Student: The target is an integron gene cassette protein from Pseudomonadota.

Target sequence: MEAEDFYKETSIKITLGHLLLAWEVLSDKFSDLQSHDSLSEEERRAIWGLADLLENSLAENGVTEKPQAEWAALISKAKEYMKTVPVDFLE

Starting minibinder: MTPEQIEALQVADKAITKMRILMAGKRGGKEPDPFDVKVVKRLVIQAHYLFKEAGMLDNAKRILEDKNYFLEVISQ

A model of the two together, with the target as the first chain:
């Protein structure tokens, strides 16, 4: 891997339901003080950058302005959706 | 100011602005959006570490206190 390869922008195709459920699971880690204490400054920056990208994508797709009951229902629907995703989709 | 201090203050400003909006909504009878609460929690932690890295230790302590007050307000 050449040094210039680190600057290459990549694209990932992910369904909204997958993105939502994955972000829901990861959100506690993104806001956890103890998790951050074990990371380097560079690793923290990588995680913050990823969190920002995921949050912006969810907001752009209308995953905001939901009361708690609607959010819980949305997460339950995302779980049902993920049951239909092929096992070889992502490792 | 150094670039590190500027970055810390910018992230803190985003967190504080969002906390103020959500608290004002709660006091006016609107329950905070769970998505926004999770985003605020992440922004606060990011600002906390950015303040520490910038040597702004009082600010790093303050932003966690602001989060605790925010969480108290929205839980009422």
């Amino acid at each position: 891997m050449e040094a210039e390869d680190f600057y290459k922008e990549t694209s990932i195709k992910i369904t909204l339901g997958h993105l939502l459920l994955a972000w829901e699971v990861l959100s506690d880690k993104f806001s956890d003080l103890q998790s951050h204490d074990s990371l380097s400054e560079e690793e923290r920056r990588a995680i913050w950058g990823l969190a920002d990208l995921l949050e912006n994508s969810l907001a752009e797709n209308g995953v905001t302005e939901k009361p708690q009951a609607e959010w819980a229902a949305l997460i339950s629907k995302a779980k049902e959706y993920m049951k239909t995703v092929p096992v070889d989709f992502l490792e | 100011m150094t670039p590190e201090q500027i970055e810390a203050l910018q992230v803190a400003d985003k967190a504080i602005t969002k906390m103020r909006i959500l608290m004002a909504g709660k006091r006016g009878g609107k329950e905070p959006d769970p998505f926004d609460v999770k985003v605020v929690k992440r922004l606060v932690i990011q600002a906390h570490y950015l303040f520490k890295e910038a040597g702004m230790l009082d600010n790093a302590k303050r932003i966690l206190e602001d989060k605790n007050y925010f969480l108290e307000v929205i839980s009422q």

Tutor: Every structure and outcome here comes from computation, and none from an experiment.

Student: What does F35L do? The binder's Phe35, in its second helix, lies against the target's Trp23, Glu55, Leu58, Thr64 and Trp71.

Tutor: It is expected to reduce affinity relative to the reference, meaning the best design so far. Leucine keeps target Trp23 and Leu58 and reaches Ala59, but loses the rest. It probably fills this patch less well than a broad ring.

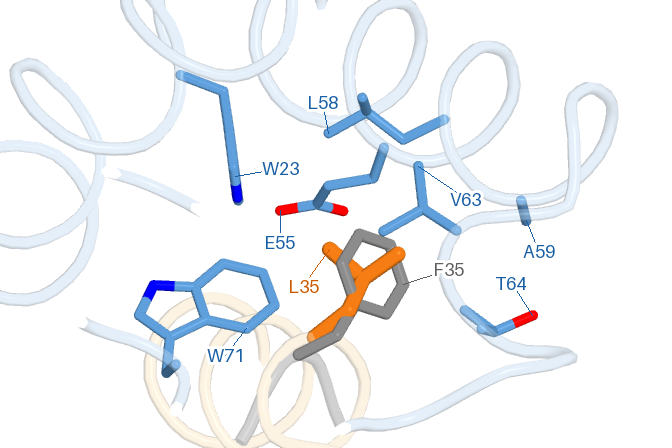
F35L near target Trp23, Leu58 and Trp71, with the old side chain gray, the new one orange and target residues blue. Throughout, dashed lines are the polar contacts of just the one model drawn; a bond that most other predictions lack is treated as absent in the text.

Student: And Y49S? Tyr49, further along that helix, touches the target's Leu33, His36, Arg44 and Trp48, and hydrogen bonds to Asp37 and the Leu33 backbone.

Tutor: A predicted loss. Serine retains only target Trp48. New salt bridges appear elsewhere, but apparently cannot make up for the missing ring.

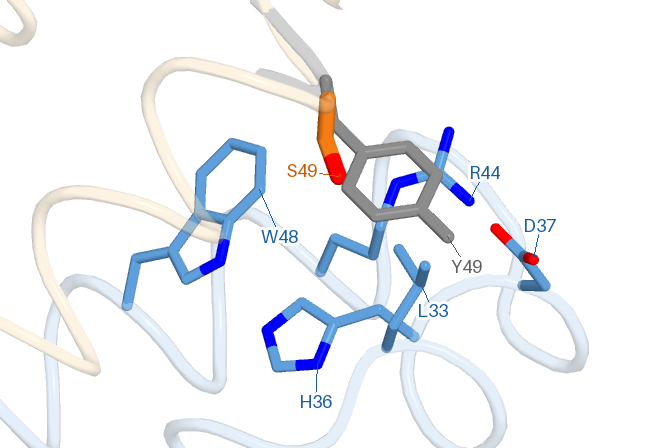
Y49S with target Leu33, His36, Asp37, Arg44 and Trp48.

Student: The binder's Lys38 rests on target Trp23 and forms a salt bridge with Glu24. What about K38L?

Tutor: That is expected to reduce affinity sharply. The mutant has no reliably predicted placement, so its contacts are unknown. Leucine cannot pair with an acid, which may be the cause.

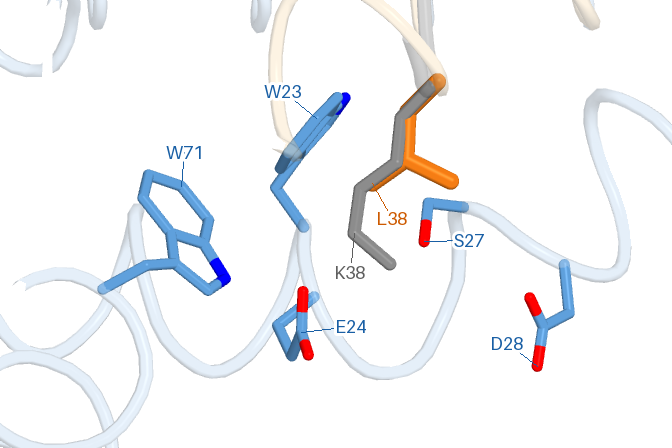
K38L, overlaid on the reference's pose, near target Trp23 and Glu24.

Student: What if K38W puts a ring there, beside target Trp23?

Tutor: A large predicted loss, again with an uncertain binding arrangement. Both substitutions remove the positive charge, suggesting that hydrophobic bulk cannot replace the pairing with target Glu24.

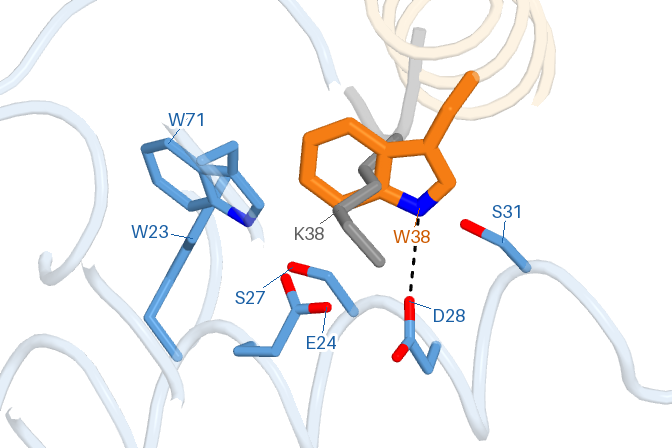
K38W with target Trp23, Glu24 and Asp28.

Student: How does Y49R fare, replacing the tyrosine that hydrogen bonds to target Asp37?

Tutor: Predicted affinity falls steeply, and no trustworthy complex emerges. Arginine could in principle pair with that acid, but it removes the aromatic ring and may bring positive charge close to target Arg44.

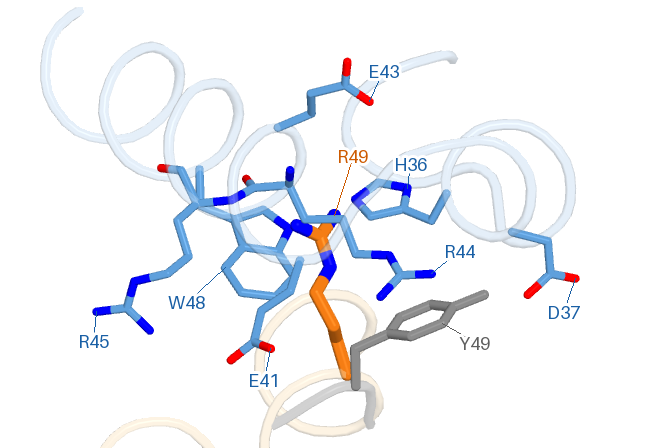
Y49R, overlaid on the reference's pose, near target Asp37, Arg44 and Trp48.

Student: Arg42, midway along the binder's second helix, contacts target Phe30 and Ala51 and forms salt bridges with Asp52 and Glu55. What happens with R42M?

Tutor: It is expected to reduce affinity. Methionine only grazes the target's Ser27, Phe30, Ser31, Ala51 and Glu55. It is long and flexible like arginine but uncharged, so the lost salt bridges are a likely explanation.

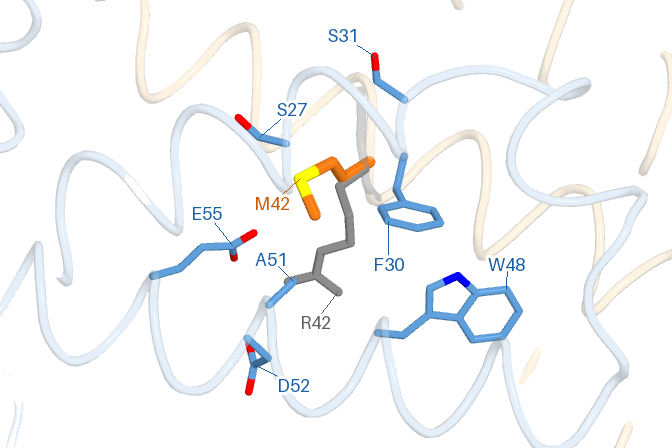
R42M with target Phe30, Ala51, Asp52 and Glu55.

Student: Y49F removes just the hydroxyl from the tyrosine lying against target Leu33 and Trp48. What follows?

Tutor: Predicted affinity is about the same, so the reference keeps tyrosine. Phenylalanine makes no hydrogen bonds but touches the target's Leu33, His36, Asp37, Arg44 and Trp48. Taken with serine and arginine, this points to the ring as the important part.

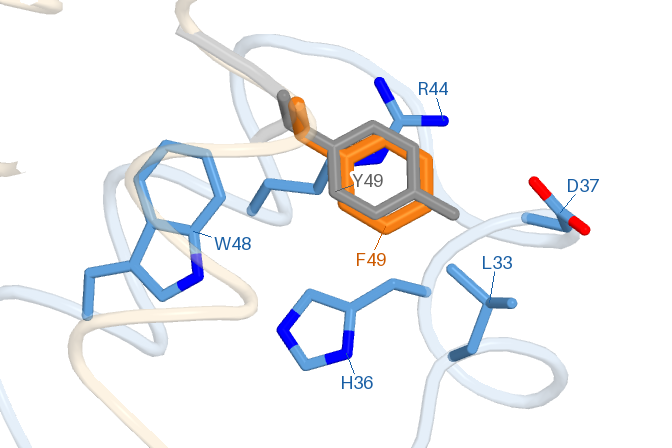
Y49F with target Leu33, His36, Asp37, Arg44 and Trp48.

Student: The binder's Glu53 forms a salt bridge with target Arg44 while touching the like-charged Glu41. What about E53D?

Tutor: No clear change is predicted, and glutamate stays. The shorter aspartate remains near target Glu41 but loses the salt bridge, which therefore seems to contribute little.

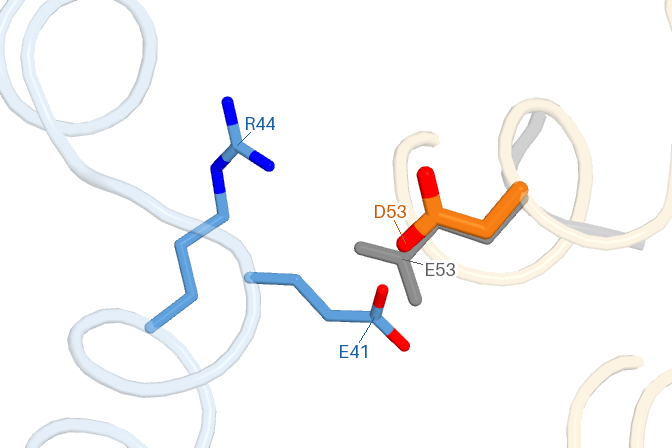
E53D with target Glu41 and Arg44.

Student: And Q46F? Gln46, in the binder's second helix, leans on target Trp48.

Tutor: It is expected to reduce affinity greatly. The prediction settles on no dependable arrangement. One might picture the rings stacking, but phenylalanine may be too bulky or rigid for this spot.

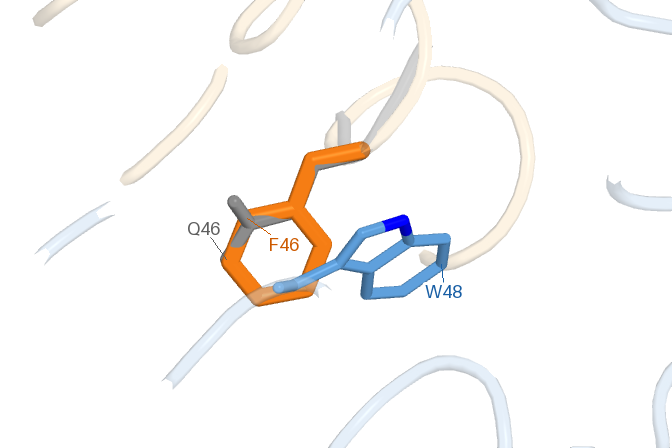
Q46F with target Trp48.

Student: What does R42N do to the position that pairs with target Asp52 and Glu55?

Tutor: It brings a large predicted loss. Asparagine keeps only a hydrogen bond to target Glu55. It lacks both arginine's charge and its reach, which may be why it fares worse than methionine.

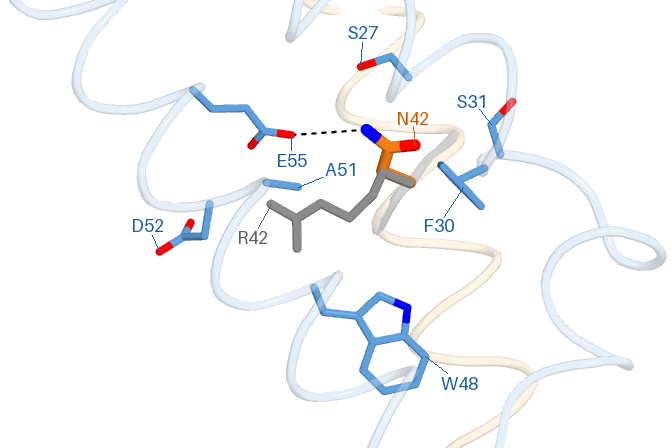
R42N with target Phe30, Asp52 and Glu55.

Student: How about Q46I, another replacement for the glutamine on target Trp48?

Tutor: Predicted affinity drops sharply. Isoleucine still touches Trp48, while the binder's Arg42 loses target Phe30 and other contacts shift. That hardly explains so large an effect. Since phenylalanine also fares badly, glutamine's polarity or slender shape may matter.

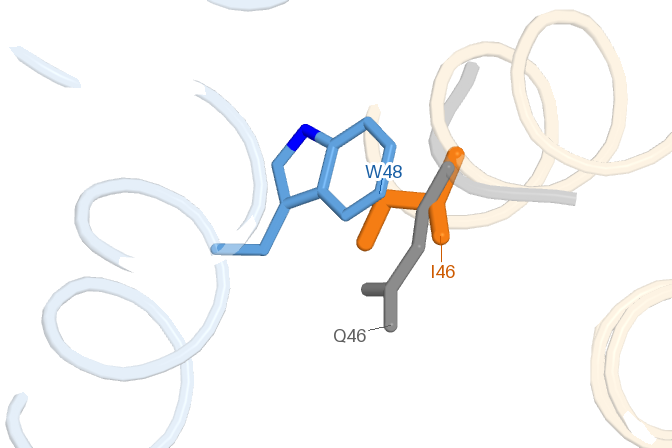
Q46I with target Trp48.

Student: E53K reverses the binder's charge beside target Glu41 and Arg44. What is the result?

Tutor: A large predicted loss. Lysine does form a salt bridge with Glu41, but the binder's Tyr49 loses its hold on target Leu33, and the binder's Ile45 leaves target His36. The new pairing, or repulsion from Arg44, may pull this end of the helix out of place.

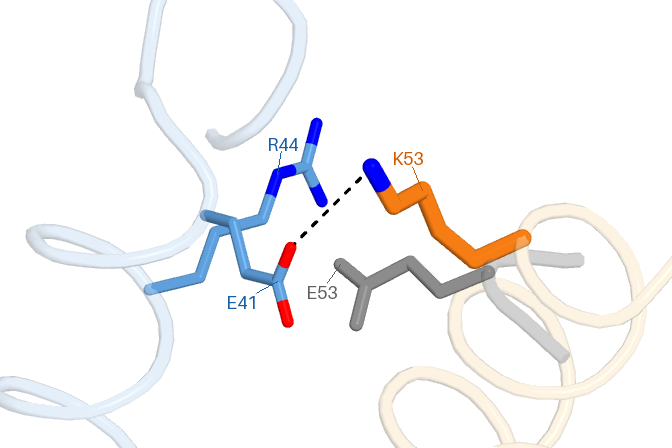
E53K with target Glu41 and Arg44.

Student: What about F35K, at the ring that sits near target Trp23, Leu58, Trp71 and the acidic Glu55?

Tutor: It is expected to reduce affinity greatly. Lysine touches only the tryptophans and forms no salt bridge with Glu55. A charged chain probably suits this largely hydrophobic patch even less than leucine does.

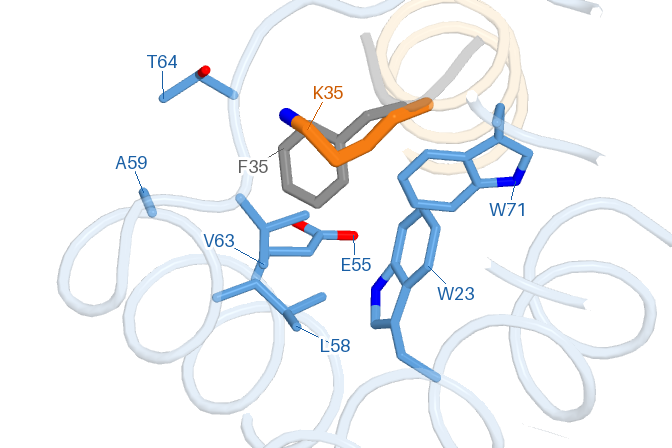
F35K with target Trp23, Glu55, Leu58 and Trp71.

Student: And R42L, replacing the arginine that lies on target Phe30 and Ala51 and pairs with the nearby acids?

Tutor: A predicted loss. Leucine contacts target Trp23 and Ser27 instead, with no salt bridges. Every replacement tried here is uncharged and falls short, consistent with a need for a long, positive side chain.

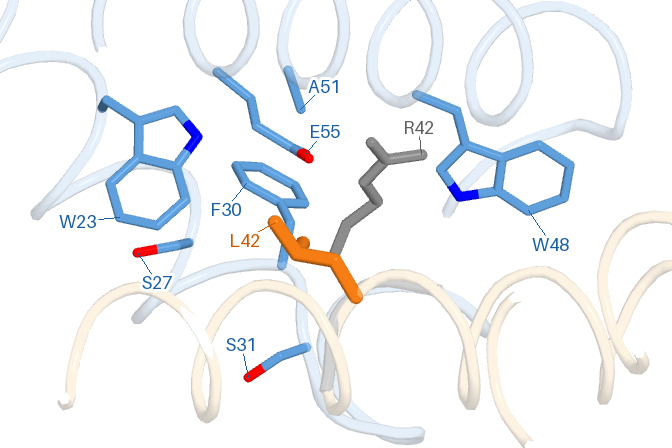
R42L with target Trp23, Ser27, Phe30 and Glu55.

Student: Val39, in the binder's second helix, touches target Glu55. What does V39S do?

Tutor: It is expected to reduce affinity. Serine hydrogen bonds to Glu55, but the binder's Arg42 loses its packing against target Asp52. Valine may help seat its neighbours, and a new hydrogen bond need not repay lost packing because it competes with water.

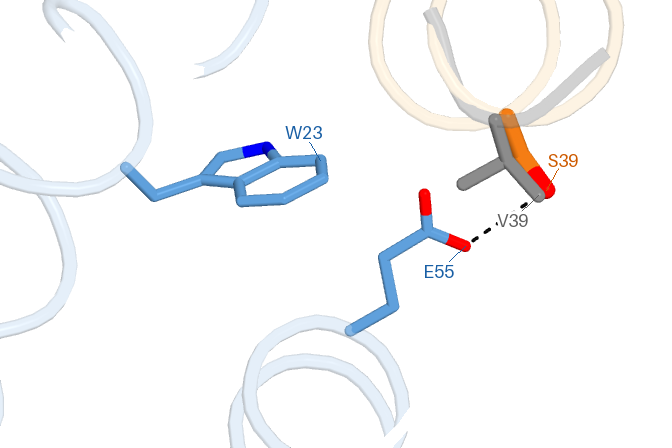
V39S with target Trp23 and Glu55.

Student: The binder's Asp36, early in the second helix, has no consistent contact with the target. What about D36H?

Tutor: That is expected to enhance affinity, and this mutant becomes the reference. Histidine reaches Thr64 in a target loop. The added contact may help, as may removing a negative charge near target Glu65. Meanwhile the binder's Pro34 loses target Pro67, and the binder's Asp33 now sits close to the like-charged Glu65.

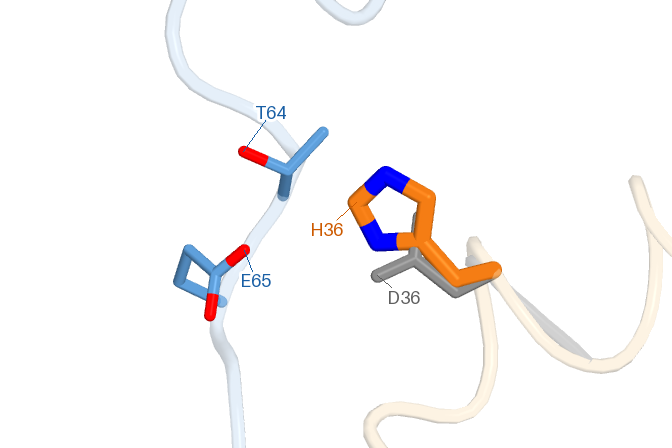
D36H with target Thr64 and Glu65.

Student: That Asp33, in the loop before the helix, touches target Glu65 and Lys66 and hydrogen bonds to the Glu65 backbone. What happens when D33A is added?

Tutor: A predicted gain, so the reference now carries D36H+D33A. Alanine gives up the hydrogen bond but still touches target Glu65. The binder's His36 moves from target Thr64 to a hydrogen bond with Glu65, and the binder's Pro34 regains target Pro67. Relief of charge repulsion plausibly outweighs the contacts lost, though D33A is only assessed with His36 present.

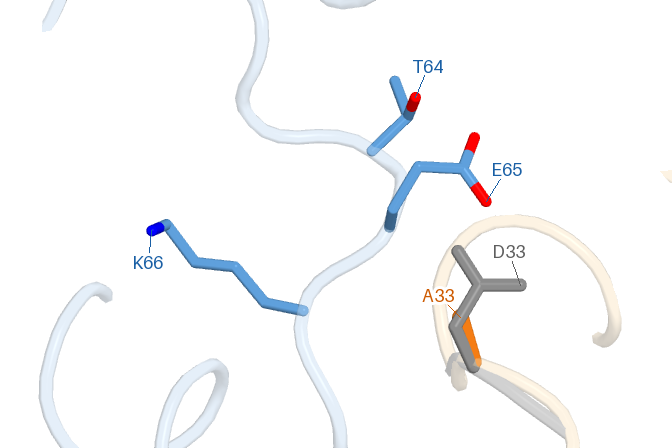
D33A with target Thr64, Glu65 and Lys66.

Student: What does Y49F do in this reference, where the tyrosine still hydrogen bonds to target Asp37 and the Leu33 backbone?

Tutor: Predicted affinity is essentially unchanged, and tyrosine stays. Phenylalanine covers the same target residues without those bonds, again suggesting that the hydroxyl is dispensable.

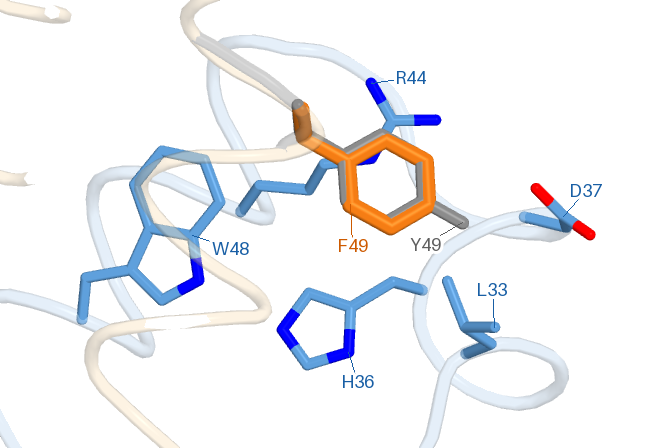
Y49F in the D36H+D33A design, with target Leu33, His36, Asp37, Arg44 and Trp48.

Student: Which design is best overall?

Tutor: D36H+D33A, with a large predicted gain over the start and a confidently modelled interface.

Final sequence: MTPEQIEALQVADKAITKMRILMAGKRGGKEPAPFHVKVVKRLVIQAHYLFKEAGMLDNAKRILEDKNYFLEVISQ

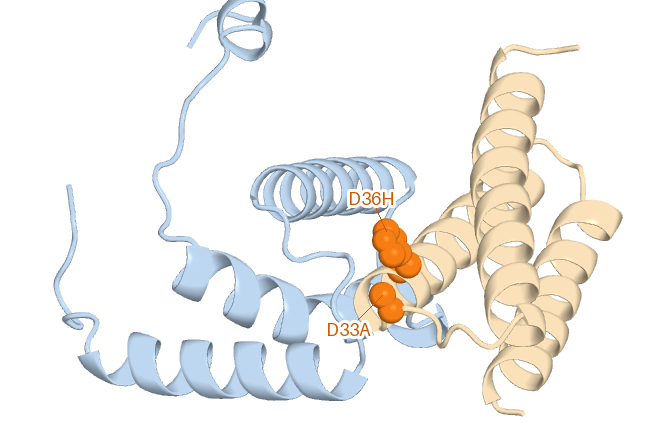
The final complex, with the target pale blue, the binder pale orange and the side chains changed by D36H+D33A as orange spheres.

Student: What does this target want from a binder?

Tutor: The predictions favor a helix with aromatic rings at both ends of its binding face and positive charges between them. On the binder, that means Phe35 against target Trp23, Leu58 and Trp71, and tyrosine or phenylalanine at position 49 against target Leu33, His36 and Trp48. Lys38 pairs with target Glu24, and Arg42 with target Asp52 and Glu55. The binder also does best keeping Val39 and Gln46, with either acid at position 53. Near the target's Glu65 loop, histidine at binder position 36 and alanine at 33 are preferred to aspartates.

The predictions argue against giving up either ring, neutralizing Lys38 or Arg42, placing bulky hydrophobic residues at position 46, or putting lysine at 53. A new salt bridge or hydrogen bond is a poor guide by itself, since it can come at the expense of the packing around it.